Engineer: The target is a putative restriction endonuclease domain-containing protein from Aquisphaera.

Target sequence: MPDGERHEPIRGRLVEKAAGARSGWVELKLGAAPLAFCEAHDLGWVLPGTTDYRCFSHAAGRVRRPDISFVRKDRPPGGELPEGFSIVPPDLAVEVVSPRDLASELEEKLDDYRAANIPLAWVIYPDSRSAMVYRSDGSMSRVREDEDLPGEHVIPGFRLPLGAILPTASKGPGGSPPAAPGEAAREG

Starting minibinder: HSRRDREAEERLRRYLREIESLAERMSELVKRGFRGGLSPEELAEIFAEAEEIFEEEDRIYEAIAQ

Modelled complex:
Amino acid sequence: MPDGERHEPIRGRLVEKAAGARSGWVELKLGAAPLAFCEAHDLGWVLPGTTDYRCFSHAAGRVRRPDISFVRKDRPPGGELPEGFSIVPPDLAVEVVSPRDLASELEEKLDDYRAANIPLAWVIYPDSRSAMVYRSDGSMSRVREDEDLPGEHVIPGFRLPLGAILPTASKGPGGSPPAAPGEAAREG
Amino acid sequence: HSRRDREAEERLRRYLREIESLAERMSELVKRGFRGGLSPEELAEIFAEAEEIFEEEDRIYEAIAQ
Repeated sequence: MPDGERHEPIRGRLVEKAAGARSGWVELKLGAAPLAFCEAHDLGWVLPGTTDYRCFSHAAGRVRRPDISFVRKDRPPGGELPEGFSIVPPDLAVEVVSPRDLASELEEKLDDYRAANIPLAWVIYPDSRSAMVYRSDGSMSRVREDEDLPGEHVIPGFRLPLGAILPTASKGPGGSPPAAPGEAAREG
Repeated sequence: HSRRDREAEERLRRYLREIESLAERMSELVKRGFRGGLSPEELAEIFAEAEEIFEEEDRIYEAIAQ
């Protein structure tokens, strides 16, 4: 395919931008509802993916930027978030997986969150339309599209239907039909 | 033919600029959604614009696939 080969760098940039827009969509949906809920109940701050956390004493110099995070109102000294980076760990860290994320990098993030005693982490898989919930005690739960992402004790009373925050359809170049890998292997 | 090749590349570059503009609009919507103090009506407007962005993105990728 000569034309395809000549245009491959441009098509690669299109895939990157579509993946970024898809991630932004999920961030907006995942952040806006809990932000409104937390404001109405005075629970704390829901923060976007530009928030730097430098709260990883087990790994000197480690900085993490979860796609979404939540900090309870009573965690920061003085009751206000510091400007710049936060040495206060979040109470919830959320990662939205894109097609180019490496599984080993995600595992390292989750290890850091657990080592920092972050009580709750959500990992959202838009392509398989599922999520995983990780807790500081090492337990984990799968959330299916027809189930809720739980706030548990971190955001009391909050539940968010997973299907409500996923895009209905994407035909972008990175949106090839993702069979969950296990689904193809479990045709029975 | 070099004219045909230039025209095809120009078309893909136009689509890239459109996708980049949509990504910028989405980034601004994310900033607005996280500002706080939004009414339910303001959130609905933000979500409606986000849907428009995805619909336009889908149109562009369909056009590229042709």

Analyst: Every structure and outcome here is a computed prediction, untested by experiment.

Engineer: After V30A, E51Q and D58N, does the binder attach to the target better than before?

Analyst: No, it is predicted to attach less well. The changes trim a hydrophobic side chain on helix 1 and remove two negative charges from helix 2. Neither design has a reliable placement on the target, so contacts cannot explain the drop. The starting design remains the reference.

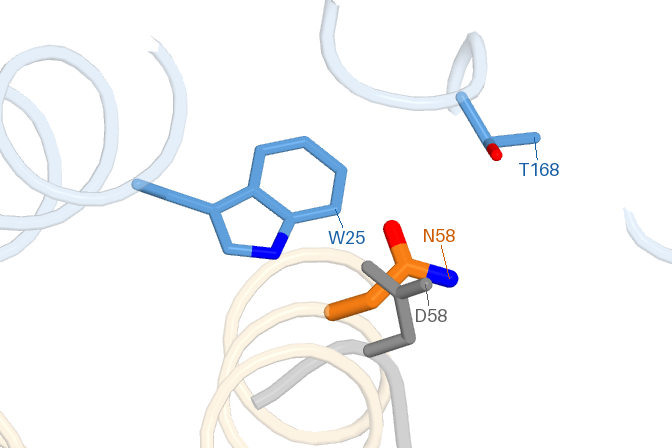
D58N near target W25 and T168, with the old binder laid onto the new pose, the old side chain gray, the new one orange and target residues blue. Dashes in these pictures mark polar contacts in a single prediction; the description keeps to bonds found in a majority of the models.

Engineer: What's E57N likely to do to binding?

Analyst: The prediction is that it enhances it. The binder now takes a defined position, with its N57, on helix 2, resting against target A18 and hydrogen bonding to that residue's backbone. A short, neutral amide may suit this spot because it can donate a hydrogen bond, which charged glutamate cannot. This mutant becomes the reference.

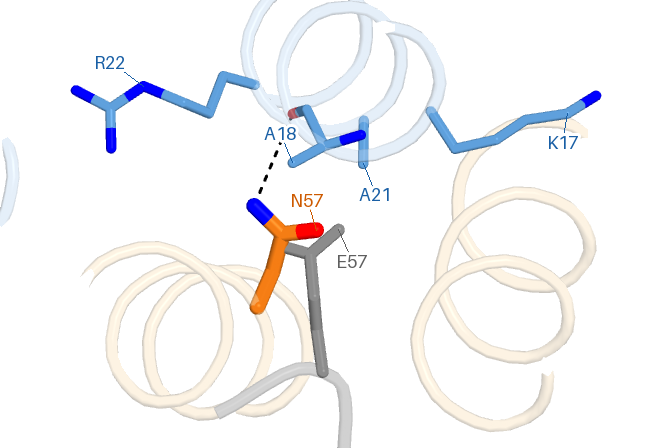
E57N beside target K17, A18, A21 and R22.

Engineer: If L16E, F34A and F54I were made, would binding suffer?

Analyst: Yes, predicted binding would suffer. In the reference, binder L16 lies against target R13 and L14, binder F34 against target G31, V46, L47, P48 and I68, and binder F54 against target R22, W25 and P167. The mutant has no dependable pose, probably from losing so much hydrophobic surface, though no single change can be blamed. The reference stays.

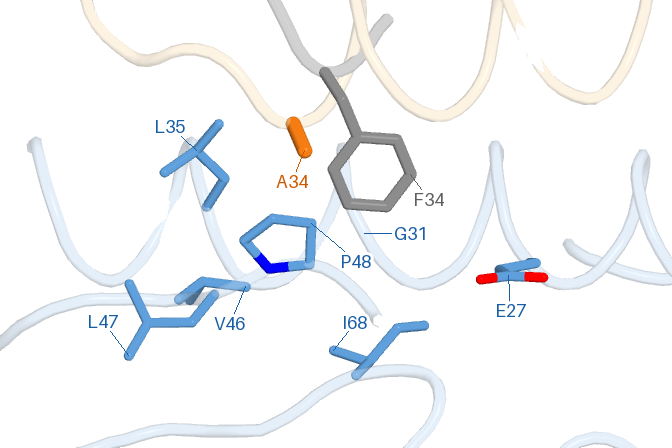
F34A among target G31, V46, L47, P48 and I68.

Engineer: F34N alone: good idea or bad idea for binding?

Analyst: Bad idea; predicted binding drops sharply. With a small polar amide replacing the ring on helix 1, the binder loses its defined placement. This suggests that its F34 is an anchor in the hydrophobic patch around target V46, L47 and I68. The reference keeps phenylalanine.

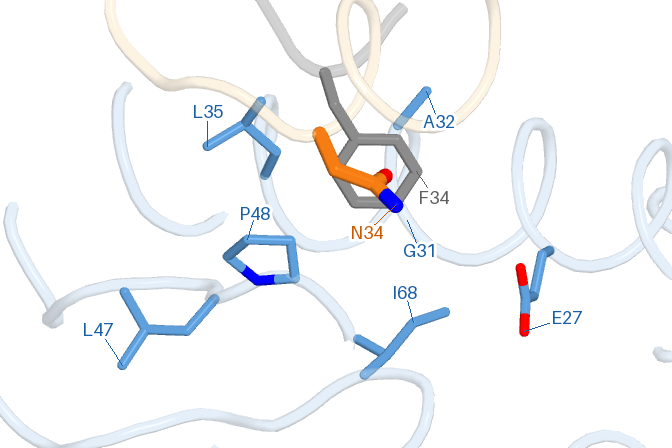
F34N among target G31, L35, L47, P48 and I68.

Engineer: Comment on whether F47L favors or disfavors binding.

Analyst: It favors binding in the model. On binder helix 2, F47 touches target L28, K29 and A32, while leucine reaches only L28. Elsewhere, binder F34 picks up target E27 and binder L43 picks up target A32. The neighbors may settle differently, but the contacts give no clear reason for the gain. L47 enters the reference.

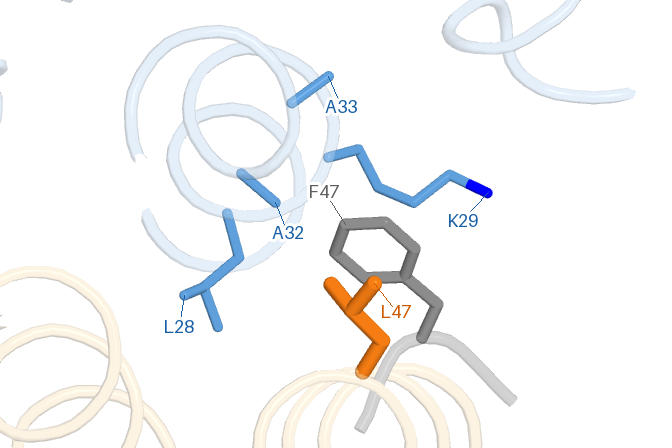
F47L beside target L28, K29 and A32.

Engineer: How would A50G with I64A change the interaction?

Analyst: They are expected to strengthen it. Binder position 50 only grazes target W25 and L28 either way. Position 64, also on helix 2, keeps touching target L14 but loses a backbone hydrogen bond to target R11. Binder H1 and L16 gain target R6 and I10 respectively, while binder I19 and M26 lose target L14 and A21. Neither change can be credited alone, and both carry forward.

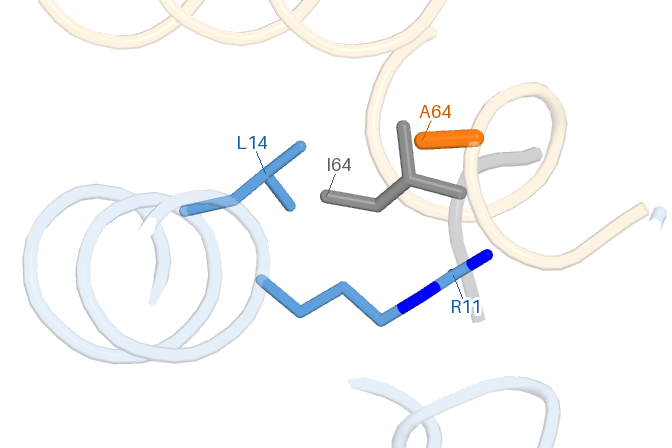
I64A beside target R11 and L14.

Engineer: After A8Q, does the binder attach better?

Analyst: No, it is predicted to attach about as before. On binder helix 1, alanine hardly reaches target H7, whereas the longer glutamine rests against it. Binder I19 regains target L14, but binder Y61 loses it and binder H1 loses target R6, so the effects may cancel. The reference keeps A8.

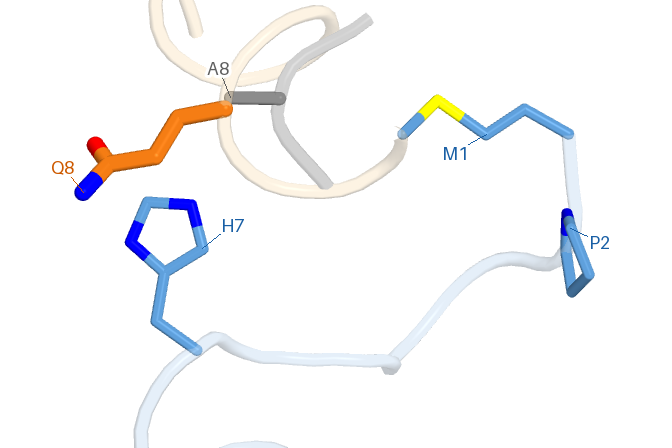
A8Q near target M1, P2 and H7.

Engineer: What are I19L, G33V and F54I likely to do to binding?

Analyst: Enhance it, by the prediction. Binder G33 only brushes target L28 and L35, while valine sits against target L28, G31 and A32, plausibly filling space beside the binder's F34. Binder position 19 shifts from target K17 and A18 to L14. At binder position 54, isoleucine keeps target R22 and W25 and trades P167 for A21. The gain belongs to the set, and all three join the reference.

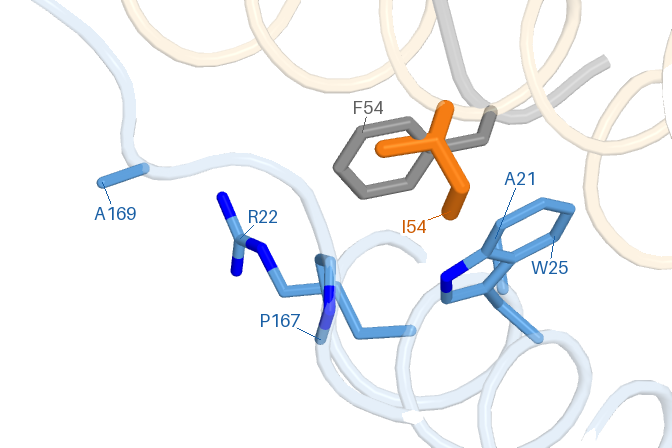
F54I among target A21, R22, W25 and P167.

Engineer: If R13Y were made in the binder, would binding suffer?

Analyst: No, it is expected to hold steady. Arginine and tyrosine both lean on target I10 from helix 1, so a long aliphatic stem seems to serve as well as a ring. New contacts from binder E9 to target I10 and binder A23 to target A21 bring no evident benefit. The reference is unchanged.

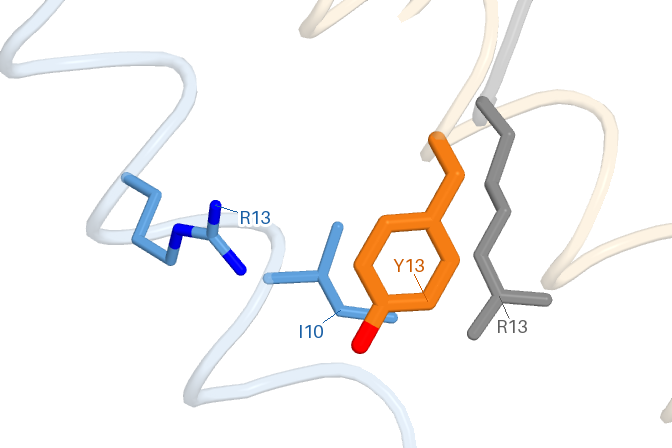
Binder R13Y beside target I10 and R13.

Engineer: M26F, F34L and I54T: good idea or bad idea?

Analyst: Bad idea; computed binding falls steeply. In the reference, binder M26 covers target G24 and W25, binder F34 occupies the hydrophobic patch, and binder I54 meets target A21, R22 and W25. The mutant cannot be placed with confidence. Losing the ring at 34 is a plausible cause, given F34N, but the bulkier F26 and more polar T54 may contribute. None is kept.

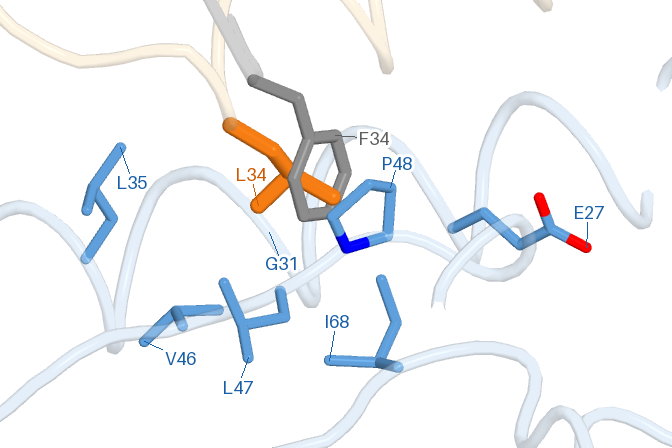
F34L among target G31, V46, L47, P48 and I68.

Engineer: Comment on whether A23L with G50F favors or disfavors binding.

Analyst: The pair strongly disfavors predicted binding. Both small binder residues scarcely touch the target, whereas L23 presses on target K17 and A21, and F50 on target G24, W25 and L28. Despite some gains elsewhere, binder M26, L29 and V33 lose target W25, L28 and G31 respectively. The added bulk may wedge the binder away from the target helix. The reference stands.

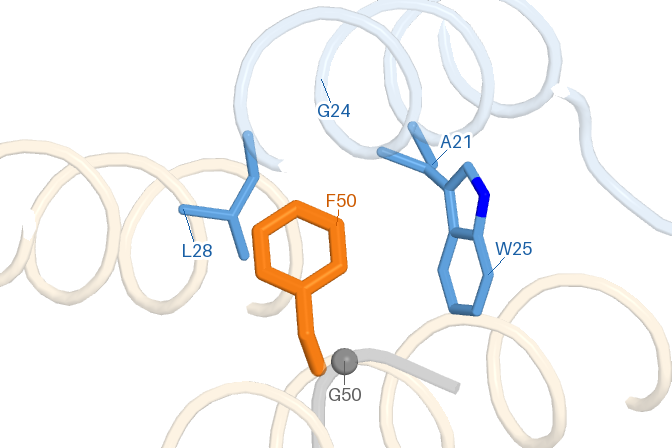
G50F facing target A21, G24, W25 and L28.

Engineer: How would M26F with A65Y change the interaction?

Analyst: They would weaken it greatly, according to the model. On binder helix 1, F26 keeps methionine's contacts with target G24 and W25 and adds L28, while binder I46 loses target L28 and binder V33 loses target G31. Binder position 65 only skims target R11 either way. Crowding by the rigid ring at 26 is a reasonable guess, though that change is not isolated. Both are dropped.

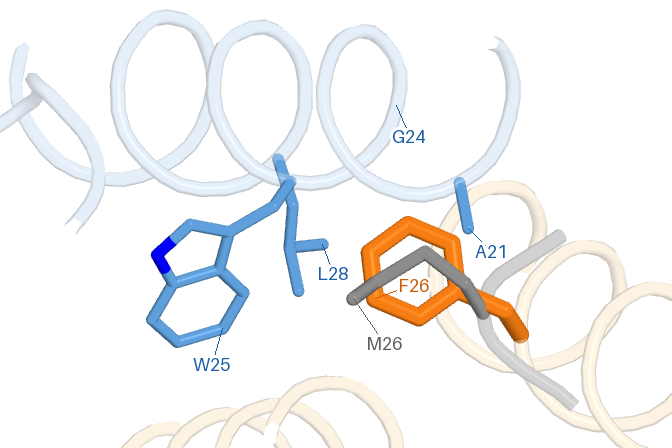
M26F facing target A21, G24, W25 and L28.

Engineer: After D58E and A65K, does the binder attach better?

Analyst: No, modelled attachment is about as before. Either acid at binder position 58 forms a salt bridge with target R22, and lysine at the end of helix 2 reaches target R11 hardly more than alanine does. The chemistry facing the target is largely preserved, and the reference takes neither change.

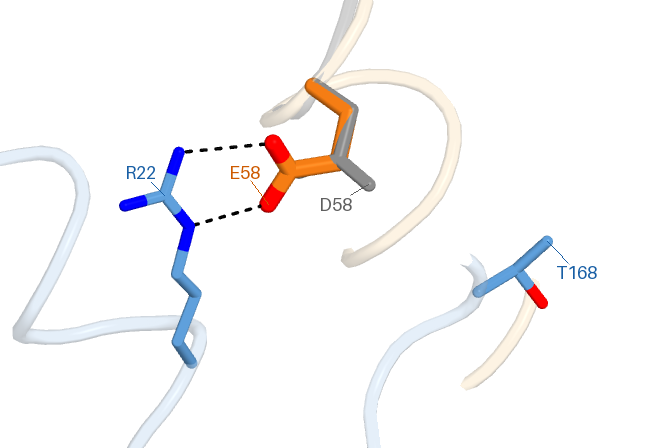
D58E near target R22 and T168, with the old binder laid onto the new pose.

Engineer: What are H1M and D58N likely to do to binding?

Analyst: They are predicted to enhance it. Binder position 58 gives up its salt bridge with target R22, and the neutral amide instead hydrogen bonds to the backbone of target T168 and touches S170. Neither residue at binder position 1 makes a lasting contact. That points toward N58's hold on the target loop, without isolating it. D58N also appears in the first mutant, but with different partners and no reliable pose. Both changes enter the reference.

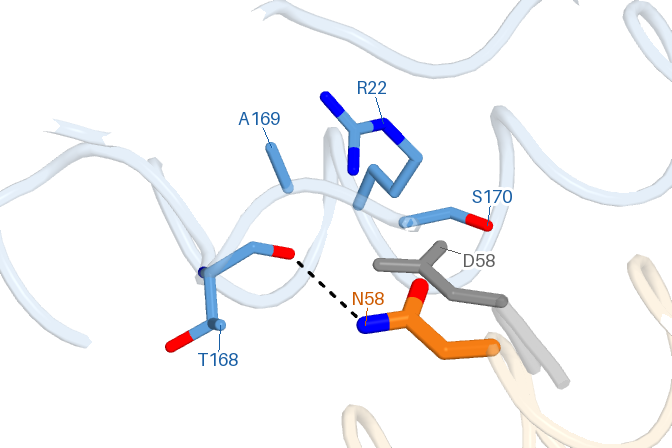
D58N among target R22, T168, A169 and S170.

Engineer: If L47Y were made in the binder, would binding suffer?

Analyst: No, predicted binding would hold steady. Leucine touches target L28, and tyrosine extends to target K29 and A32 as well. There seems to be room for a ring here but no reward for it. The reference keeps leucine.

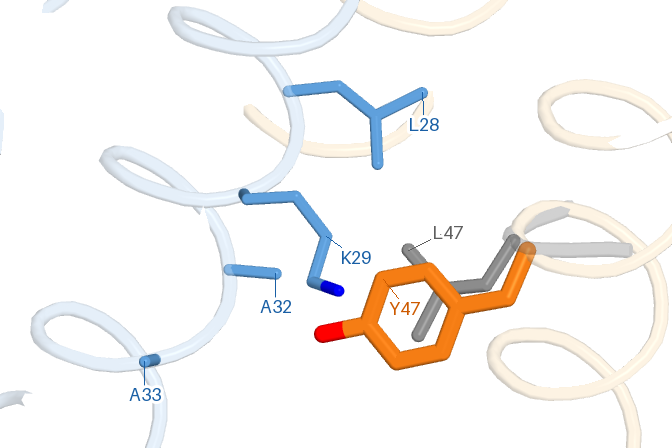
Binder L47Y beside target L28, K29 and A32.

Engineer: E62D: good idea or bad idea?

Analyst: Neither, really. Computed binding holds steady. Binder E62, late in helix 2, hydrogen bonds to target S170 and the backbone of K171. The shorter aspartate bonds to the backbone of target K171 and G172, so this loop apparently accommodates either acid. E62 stays.

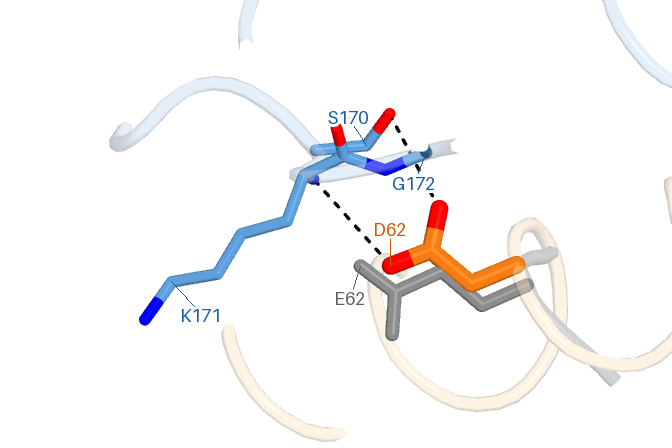
E62D beside target S170, K171 and G172.

Engineer: Comment on whether E9W with L12A favors or disfavors binding.

Analyst: It does neither, as modelled. On binder helix 1, E9 has no stable contact, while tryptophan lies against target I10. Shortening binder L12 to alanine keeps target I10 but gives up L14. The changes may offset each other, or both may matter little. The reference remains.

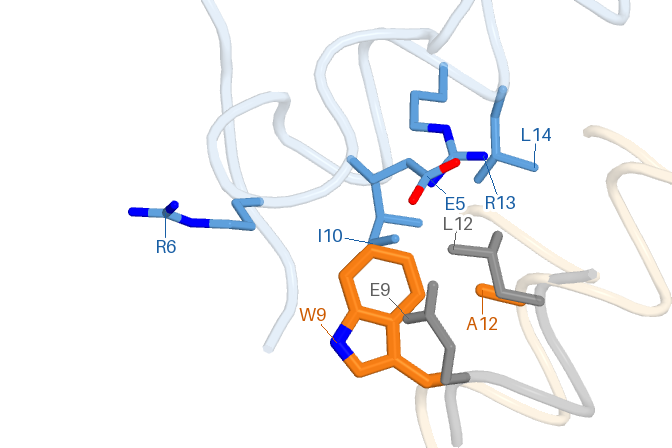
E9W and L12A near target I10, R13 and L14.

Engineer: How would L47F in the binder change the interaction?

Analyst: It is expected to leave it much the same. Phenylalanine adds target K29 and A32 to leucine's contact with L28, while binder L29 and V33 lose target L28 and G31 respectively. Leucine's earlier advantage therefore seems to depend on the surrounding sequence. The reference retains it.

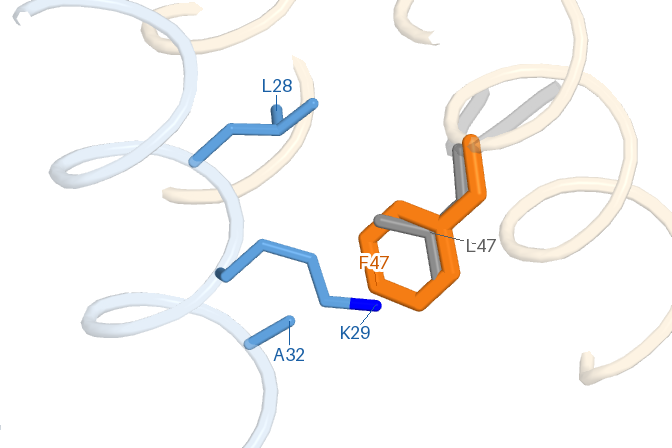
Binder L47F beside target L28, K29 and A32.

Engineer: Which design is best overall?

Analyst: The one carrying H1M, I19L, G33V, F47L, A50G, F54I, E57N, D58N and I64A. It is predicted to bind far better than the start, with a confidently modelled interface.

Final sequence: MSRRDREAEERLRRYLRELESLAERMSELVKRVFRGGLSPEELAEILAEGEEIIEENNRIYEAAAQ

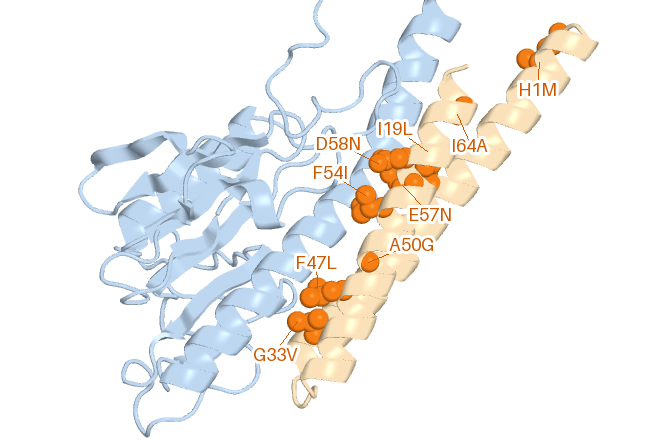
The whole final complex, with the target pale blue, the binder pale orange and side chains that differ from the start as orange spheres.

Engineer: What does this target want from a binder?

Analyst: The predictions favor two helices laying a hydrophobic face along the target helix from I10 to A32. The clearest requirement is binder F34, whose ring meets target G31, V46, L47, P48 and I68. Nearby, aliphatic binder residues L29, V30, V33, L43 and I46 cover the stretch around target L28 and A32, and binder M26 and I54 flank target W25. Binder L12, L16, L19, Y61 and A64 cover the stretch from target I10 to A18.

For polar contacts, they favor asparagine at binder 57 and, less certainly, at 58, each bonding to target backbone. Either acid serves at binder 62, and in the final background position 47 accepts leucine or an aromatic ring.

They argue against replacing binder F34 and for keeping binder 23 and 50 small and 26 methionine, although the evidence for those three comes from combined changes. Bulk facing target A21, G24 and W25 is best avoided, even when it adds contacts.